# Antibody Fv edits against the TGS domain of Obg-like ATPase 1

A helical phenylalanine, flanked by charged side chains, marks the site addressed here on the TGS domain of Arabidopsis thaliana Obg-like ATPase 1. All structures and binding effects are computed, and none was measured experimentally.

Target: NLIYFFTAGPDEVKCWQIRRQSKAPQAAGAIHTDFERGFICAEVMKFEDLKELGNEPAVKAAGKYRQEGKTYVVQDGDIIFFKF

Starting Fv: VH: QVQLQQSGPRLVRPSQTLSLTCAISGDSVDNIFDSWSWIRQSPSRGLEWLGRTQYQIGWENKYAVSVESRITVNPDTSRNQFTLQLNSVTPEDTALYYCARKGVKSEVVNAFDYWGQGTLVTVSS VL: QSALTQPASVSGSPGQSITISCTGTSSDLRDDNDVHWYQQHPDKAPKVLLYENSKRPSGVSSRFSGSKSGNTASLTISGLQAEDQADYHCQSFIIGKGFVFGGGTKLTVL

Co-folded model of the target and the binder:
């Protein structure tokens, strides 16, 4: 009943655990409780698409790098960049 | 008390770079709960968000599509300030420029709650 | 032209109520994005009037109220006063466009 998503920064990639059916703001809250409240959007791609296509620009060109709002349900294996 | 104090030249010639500075007191430019934006205002276009800098897992900048090829917003943690550079200006860049904060750990959430005093920049020869 | 449309001007007499609209397309202004409102007096920076559709910061009179329904956010000023004469701006974050302000509304108190 749990899923995993990833965040990435210049220094590290982190894996986060959340309940299945959690929305993007709830996932931001796993990082810091104040980030749930401040969520405005998430940029999302799948780990498998990044691996197959090789880099973020290629994922964007393939239409697999998405901007998602507060109602987005996080999927297992999502790589998420939260915007606040 | 958060305050934003702007500085920079008020007259810039066409094709040159417009540079403005926003000094922050009462908060830190690298505060993970805040982001720091430049917004301009003109009679023809109203208020127009230009771009921001924000420290999260690293520094992240975001720019409006209309200016993204010409704009840079840079934080300076040692001076607790952030700057606007807008390259290759034309008279259409004449506007009143503001810096502004947006925060998530404050009474007002997700709106631009603190603004600088404004700098009227004229682009003309 | 801005993705958020406001009337260019609105007028009212002291004591009246007025409403200023802020309208986007169904793709730009949806159920899951919030609208903020700013009041701007001449020669002053904008000031947050309402945030997240209807929330009032401390120090903002209860005469100011807001709502959002469908693709339209509304700012209502009741008991209109002379000092309410100002420009009013709506603003939202629009996926694909960034932080977007409405064109602004000049309120004249007659």
């Amino acid at each position: 009943n749990l899923i995993y998503f990833f965040t990435a920064g210049p220094d590290e990639v982190k894996c986060w655990q959340i309940r299945r059916q959690s929305k993007a703001p709830q996932a931001a809250g796993a990082i810091h409780t104040d980030f749930e409240r401040g969520f405005i959007c998430a940029e999302v791609m799948k780990f498998e698409d990044l691996k197959e296509l090789g880099n973020e620009p290629a994922v964007k060109a393939a239409g697999k790098y998405r901007q998602e709002g507060k109602t987005y349900v996080v999927q297992d294996g999502d790589i998420i960049f939260f915007k606040f | 008390q958060v305050q934003l104090q702007q500085s920079g030249p008020r007259l810039v010639r066409p094709s040159q770079t417009l540079s403005l500075t926003c000094a922050i007191s009462g908060d830190s430019v690298d505060n993970i709960f805040d982001s720091w934006s430049w917004i301009r205002q003109s009679p023809s276009r109203g208020l127009e968000w230009l771009g921001r800098t924000q420290y999260q897992i690293g520094w992240e900048n975001k720019y409006a599509v209309s200016v993204e090829s010409r704009i840079t917003v840079n934080p300076d943690t040692s001076r607790n300030q952030f700057t606007l550079q807008l390259n290759s200006v034309t008279p259409e860049d004449t506007a009143l420029y503001y810096c502004a904060r947006k925060g998530v750990k404050s009474e007002v959430v997700n709106a631009f709650d603190y603004w600088g005093q404004g700098t009227l920049v004229t682009v003309s020869s | 032209q801005s993705a958020l449309t406001q009337p260019a001007s609105v007028s009212g007499s002291p004591g009246q109520s007025i409403t200023i609209s802020c309208t986007g397309t169904s793709s730009d202004l949806r159920d899951d994005n919030d609208v903020h409102w700013y009041q701007q007096h001449p020669d002053k920076a904008p000031k947050v009037l309402l945030y997240e559709n209807s929330k009032r910061p401390s120090g903002v009179s209860s005469r100011f109220s807001g709502s959002k329904s469908g693709n339209t956010a509304s700012l209502t000023i009741s008991g209109l006063q002379a000092e309410d004469q100002a420009d009013y701006h709506c603003q939202s974050f629009i996926i694909g466009k960034g932080f977007v302000f409405g064109g602004g509304t000049k309120l004249t108190v007659l």

Numbering is sequential along each chain. Each design is compared with the parent, the best design so far.

## Design 1

Changing heavy-chain serine 106 to tyrosine in CDR-H3 is predicted to be neutral. Both residues hydrogen-bond to target Arg37 through their backbone, which may explain why the side chain matters little.

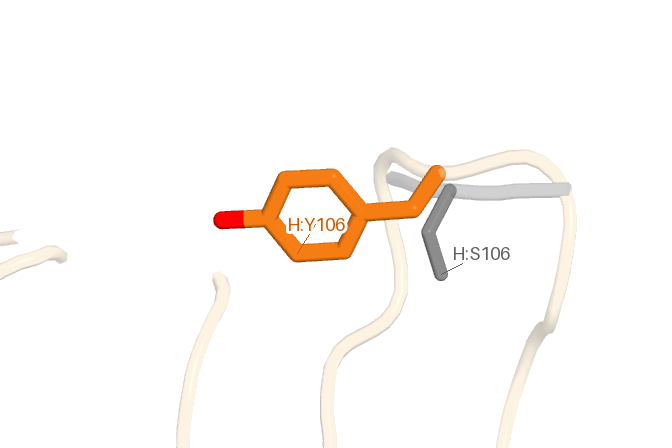
Heavy-chain serine 106 to tyrosine, with the old side chain gray and the new orange; target residues, blue elsewhere, are too distant to appear. These views use one predicted model apiece and draw its polar contacts as dashes; a bond that most other predictions lack is treated as absent in the text.

## Design 2

The CDR-H2 edits heavy-chain glutamine 56 to isoleucine and glutamate 60 to tryptophan give a predicted loss. The isoleucine adds contact with target Phe35, while the tryptophan trades a salt bridge to target Lys83 for packing against Ala8, Gly9 and Phe81. The added nonpolar contact apparently fails to repay the lost polar interactions.

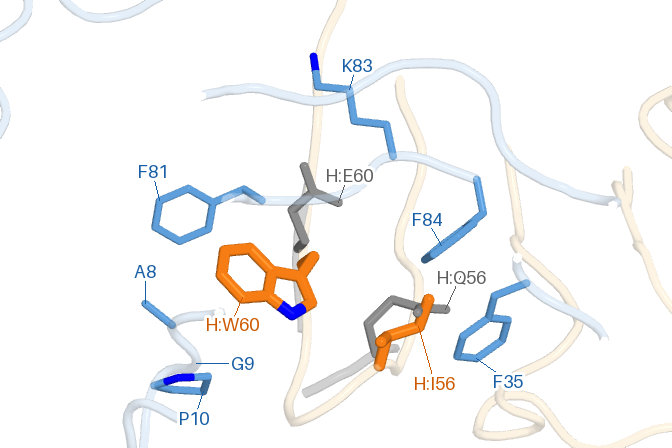
Heavy-chain glutamine 56 to isoleucine and glutamate 60 to tryptophan, near target Phe35, Phe81 and Lys83.

## Design 3

Heavy-chain glutamine 56 to tryptophan with light-chain aspartate 32 to threonine is strongly disfavored by the calculation. In the parent, the glutamine touches target Phe84, and the CDR-L1 aspartate hydrogen-bonds to the target Lys70 backbone. The variant cannot be placed reliably, leaving the cause unresolved.

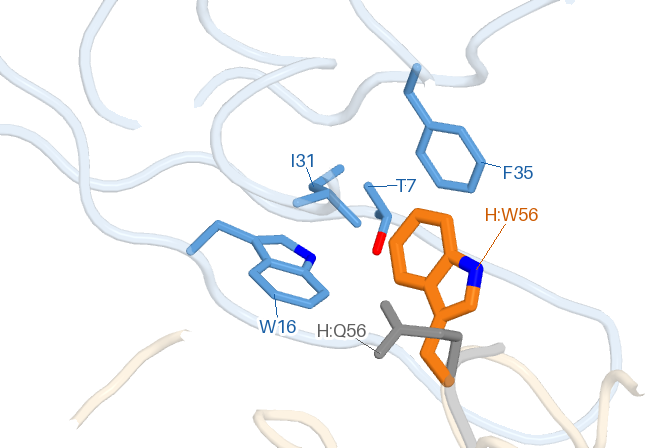
Heavy-chain glutamine 56 to tryptophan, with the parent overlaid on the new pose, near target Trp16, Ile31 and Phe35.

## Design 4

Heavy-chain isoleucine 57 to glutamine in CDR-H2 yields a slight predicted gain and is carried forward. Packing against target Gly9 gives way to glancing contacts with Thr7 through Pro10, Glu12 and Lys14. An amide plausibly suits this polar stretch better than a hydrocarbon does.

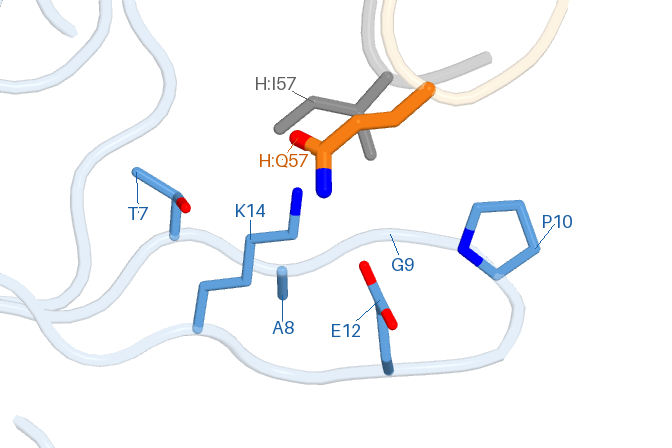
Heavy-chain isoleucine 57 to glutamine, near target Thr7, Gly9, Glu12 and Lys14.

## Design 5

Light-chain asparagine 53 to aspartate leaves predicted binding about the same. Neither residue holds a lasting target contact from this CDR-L2 position, so the new charge has no evident partner.

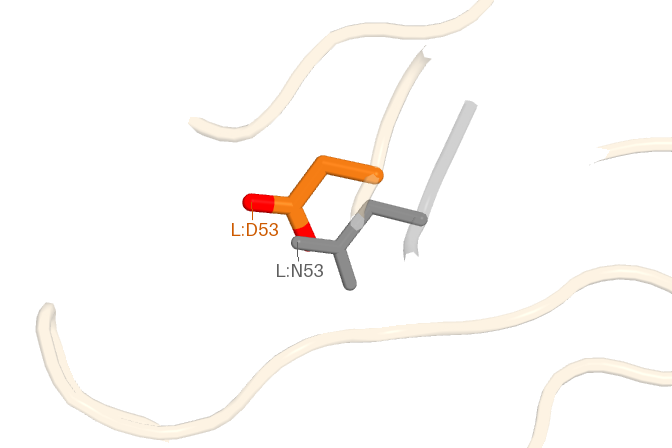
Light-chain asparagine 53 to aspartate, with no target residue within drawing range.

## Design 6

Heavy-chain valine 104 to lysine in CDR-H3 is predicted to be deleterious. The lysine still meets target Phe35 and Gly38 and reaches Phe84, but loses the Asp34 contact and a backbone hydrogen bond to Arg37. A long, charged side chain probably fits this largely nonpolar patch poorly.

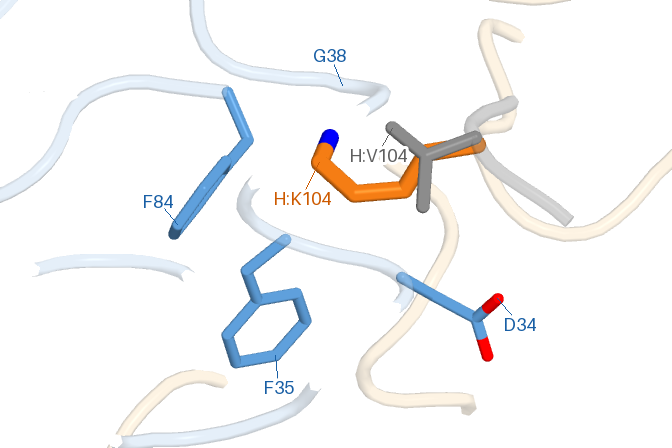
Heavy-chain valine 104 to lysine, near target Asp34, Phe35, Gly38 and Phe84.

## Design 7

Together, heavy-chain phenylalanine 33 to valine, glutamine 54 to lysine and asparagine 110 to threonine are predicted to be neutral. In CDR-H1, the valine only grazes target His32 and Phe35, where the ring had packed. The lysine gains packing against target Phe84 and the threonine against target Ile40, so opposing effects may cancel.

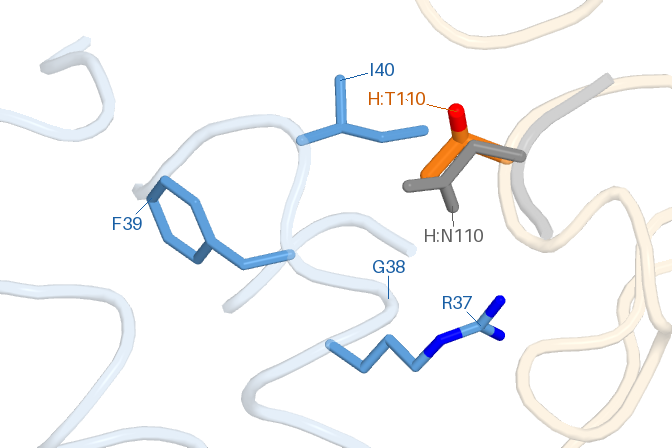
Heavy-chain asparagine 110 to threonine, near target Arg37, Gly38 and Ile40.

## Design 8

With heavy-chain glutamine 54 to valine and glutamine 57 to leucine, the Fv is predicted to bind worse. Neither aliphatic residue keeps the glutamines' light contacts with target Phe84 and the Thr7 region. Heavy-chain Phe33 also leaves target His32 and Asp34, suggesting a wider disturbance.

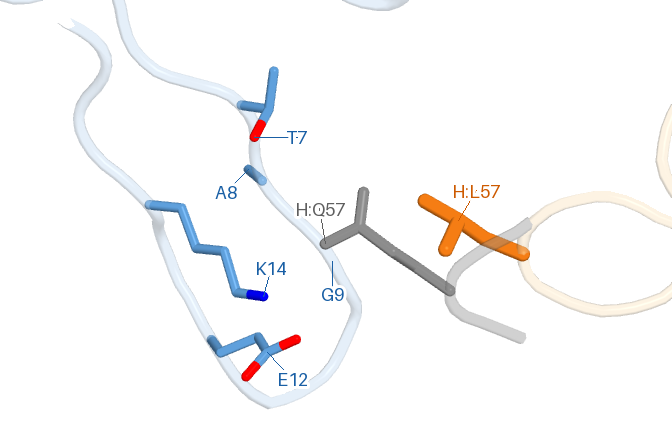
Heavy-chain glutamine 57 to leucine, near target Thr7, Glu12 and Lys14.

## Design 9

Heavy-chain lysine 102 to phenylalanine and asparagine 110 to tryptophan, with light-chain aspartate 34 to tryptophan, produce a large predicted loss. The original residues respectively hydrogen-bond to the backbones of target Phe84 and Arg37 and pair with target Lys70. No dependable complex emerges, perhaps because bulky rings crowd these polar sites.

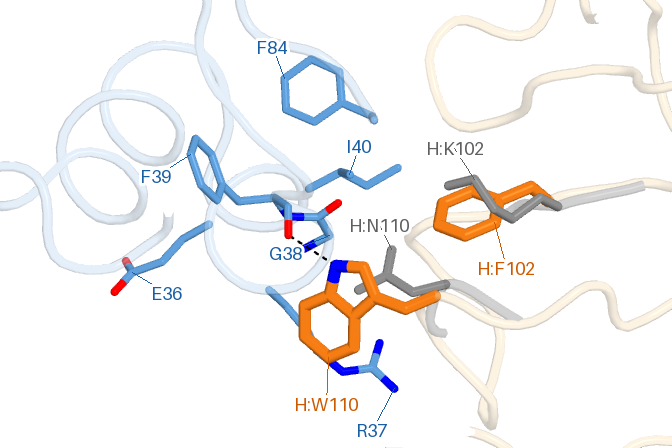
Heavy-chain lysine 102 to phenylalanine and asparagine 110 to tryptophan, near target Arg37, Ile40 and Phe84.

## Design 10

Heavy-chain lysine 105 to glutamate in CDR-H3 is predicted to diminish binding sharply. The lysine forms a salt bridge with target Asp34, so the edit would set two negative charges together. Repulsion is a likely cause, although the variant's placement is too uncertain to confirm it.

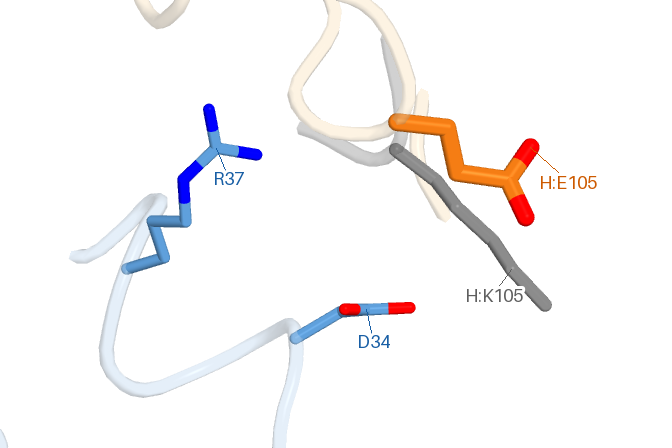
Heavy-chain lysine 105 to glutamate, near target Asp34 and Arg37.

## Design 11

Heavy-chain glutamine 54 to lysine, glycine 103 to serine and lysine 105 to arginine are slightly favored by the calculation and enter the parent. The new lysine rests against target Phe84, the serine makes no persistent contact, and the arginine preserves the salt bridge to target Asp34. Heavy-chain Tyr55 also gains a hydrogen bond to target Asp11. No single edit can be credited.

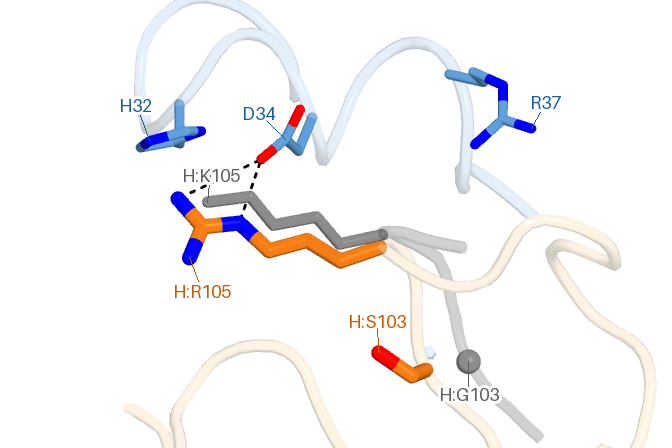
Heavy-chain glycine 103 to serine and lysine 105 to arginine, near target His32, Asp34 and Arg37.

## Design 12

Heavy-chain phenylalanine 33 to tyrosine, glutamine 56 to serine and glutamine 57 to histidine are predicted to be deleterious. In the current parent, heavy-chain Gln57 hydrogen-bonds to target Thr7, Asp11 and Glu12, whereas the histidine merely contacts target Gly9. The tyrosine loses target His32, the serine disengages, and salt bridges to target Glu43 and Lys83 disappear. Any of these changes could contribute.

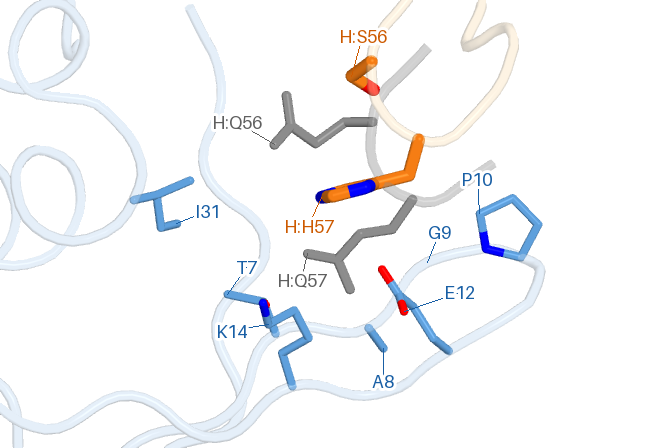
Heavy-chain glutamine 56 to serine and glutamine 57 to histidine, near target Thr7, Gly9 and Glu12.

## Design 13

Combining heavy-chain lysine 54 to methionine, glutamine 57 to tryptophan and valine 109 to glutamate brings a predicted loss. The methionine retains target Phe84, and the glutamate lies against target Arg37 without forming a salt bridge. The tryptophan reaches target Ile31 but gives up hydrogen bonds to Thr7 and Glu12. Polar contacts lost elsewhere may add to the cost.

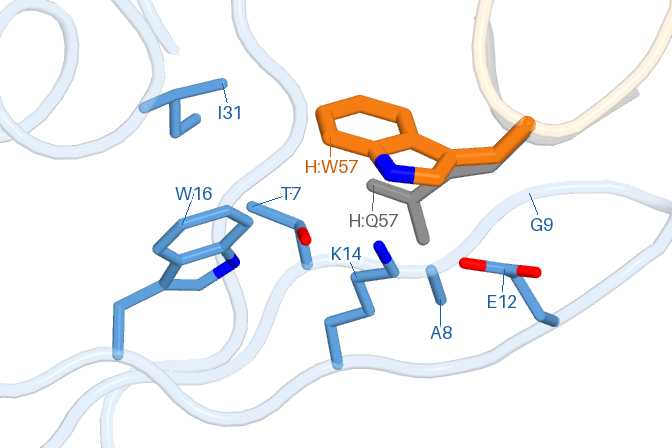
Heavy-chain glutamine 57 to tryptophan, near target Thr7, Glu12, Lys14 and Ile31.

## Design 14

Heavy-chain glutamine 57 to asparagine is predicted to be neutral, and glutamine stays. The shorter amide only brushes target Gly9 and Pro10, dropping the hydrogen bonds to Thr7, Asp11 and Glu12. The contacts do not explain this tolerance, which cautions against blaming earlier losses on those bonds alone.

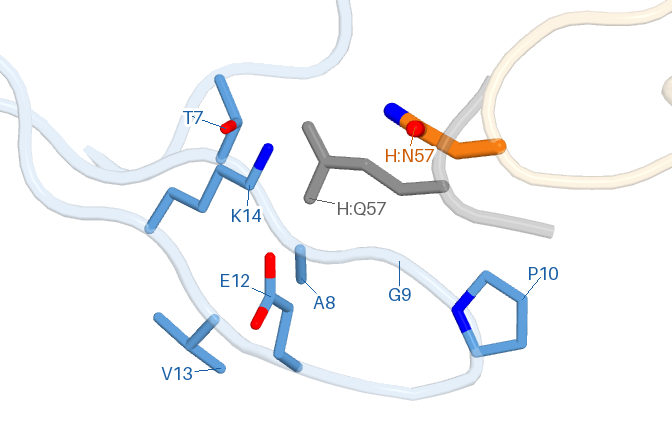
Heavy-chain glutamine 57 to asparagine, near target Thr7, Gly9, Pro10 and Glu12.

## Design 15

Heavy-chain asparagine 110 to glycine is predicted to boost binding and is retained. The position loses its packing against target Gly38 and Ile40, while heavy-chain Gln56 and Glu60 gain contact with target Phe81. Removing the side chain may relieve crowding or let CDR-H3 relax, an indirect effect that the contacts cannot establish.

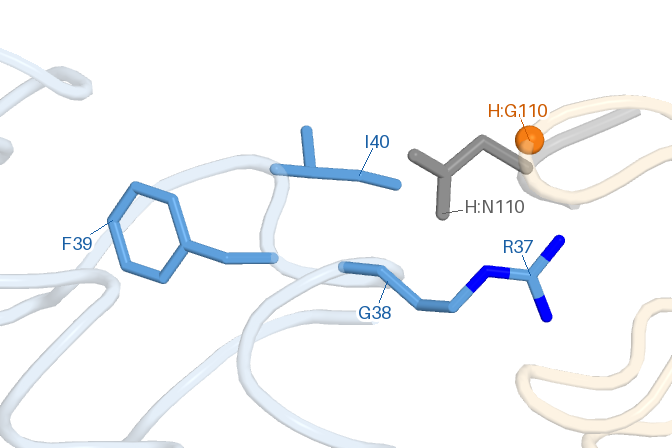
Heavy-chain asparagine 110 to glycine, near target Arg37, Gly38 and Ile40.

## Design 16

Heavy-chain glutamine 56 to phenylalanine with light-chain lysine 97 to isoleucine is predicted to be slightly beneficial, and both are kept. The glutamine's contacts with target Phe81, Phe82 and Phe84 give way to ring packing against Ile31 and Phe35, a suitably hydrophobic pair. The CDR-L3 position has no stable contact before or after, but an indirect contribution remains possible.

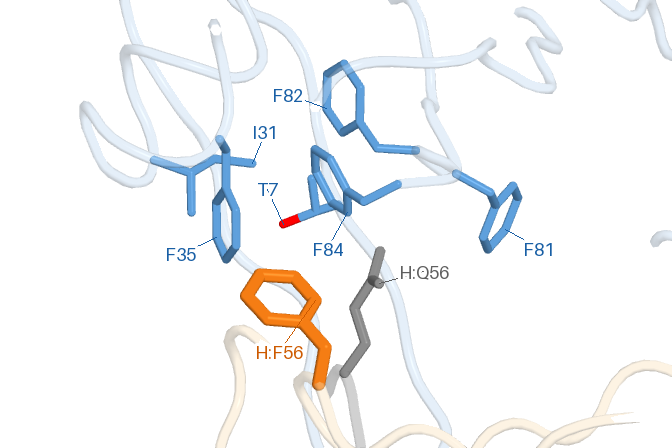
Heavy-chain glutamine 56 to phenylalanine, near target Ile31, Phe35, Phe81 and Phe84.

## Design 17

With heavy-chain glutamine 57 to tyrosine and valine 109 to alanine, the Fv is predicted to bind far worse. The tyrosine keeps the backbone bond to target Asp11 but loses hydrogen bonds to Thr7 and Glu12, and the alanine scarcely reaches target Arg37. Added bulk at one site and lost packing at the other may both contribute.

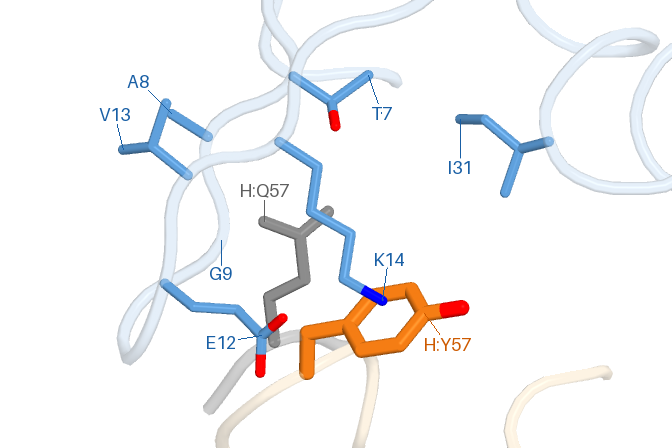
Heavy-chain glutamine 57 to tyrosine, near target Thr7, Glu12 and Lys14.

## Final design and target preferences

Design 16 is the best overall, with a large predicted gain over the start and a confidently modelled interface. It carries heavy-chain Lys54, Phe56, Gln57, Ser103, Arg105 and Gly110, and light-chain Ile97.

Final Fv: VH: QVQLQQSGPRLVRPSQTLSLTCAISGDSVDNIFDSWSWIRQSPSRGLEWLGRTKYFQGWENKYAVSVESRITVNPDTSRNQFTLQLNSVTPEDTALYYCARKSVRSEVVGAFDYWGQGTLVTVSS VL: QSALTQPASVSGSPGQSITISCTGTSSDLRDDNDVHWYQQHPDKAPKVLLYENSKRPSGVSSRFSGSKSGNTASLTISGLQAEDQADYHCQSFIIGIGFVFGGGTKLTVL

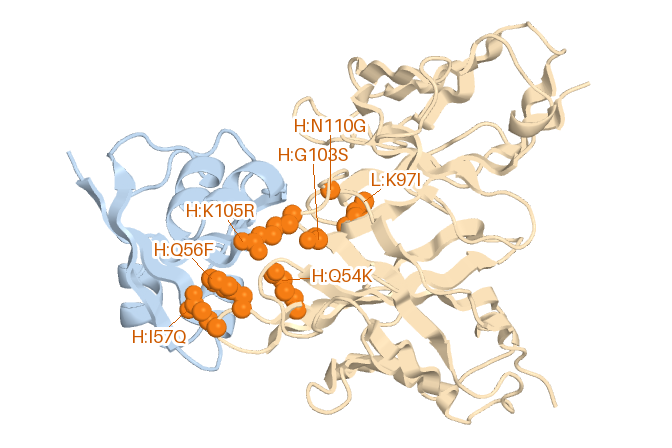
The final complex, with the target pale blue, the Fv pale orange and side chains differing from the start as orange spheres.

The predictions favor nonpolar side chains around target Phe35, supplied by heavy-chain Ile32, Phe33, Phe56 and Val104. They also favor lysine or arginine at heavy-chain 105 opposite target Asp34, an amide at heavy-chain 57, and glycine at heavy-chain 110. Target Arg37 is met by the CDR-H3 backbone and heavy-chain Val109. Light-chain Asp32 and Asp34 engage target Lys70, while light-chain Phe93 and Phe99, never edited, cover target Ile40.

The calculation disfavors a negative charge at heavy-chain 105 and lysine at heavy-chain 104. Leucine or aromatic rings at heavy-chain 57, tryptophan at heavy-chain 56, and large rings at heavy-chain 102 and 110 or light-chain 34 also accompany predicted losses, although each appears only alongside other edits.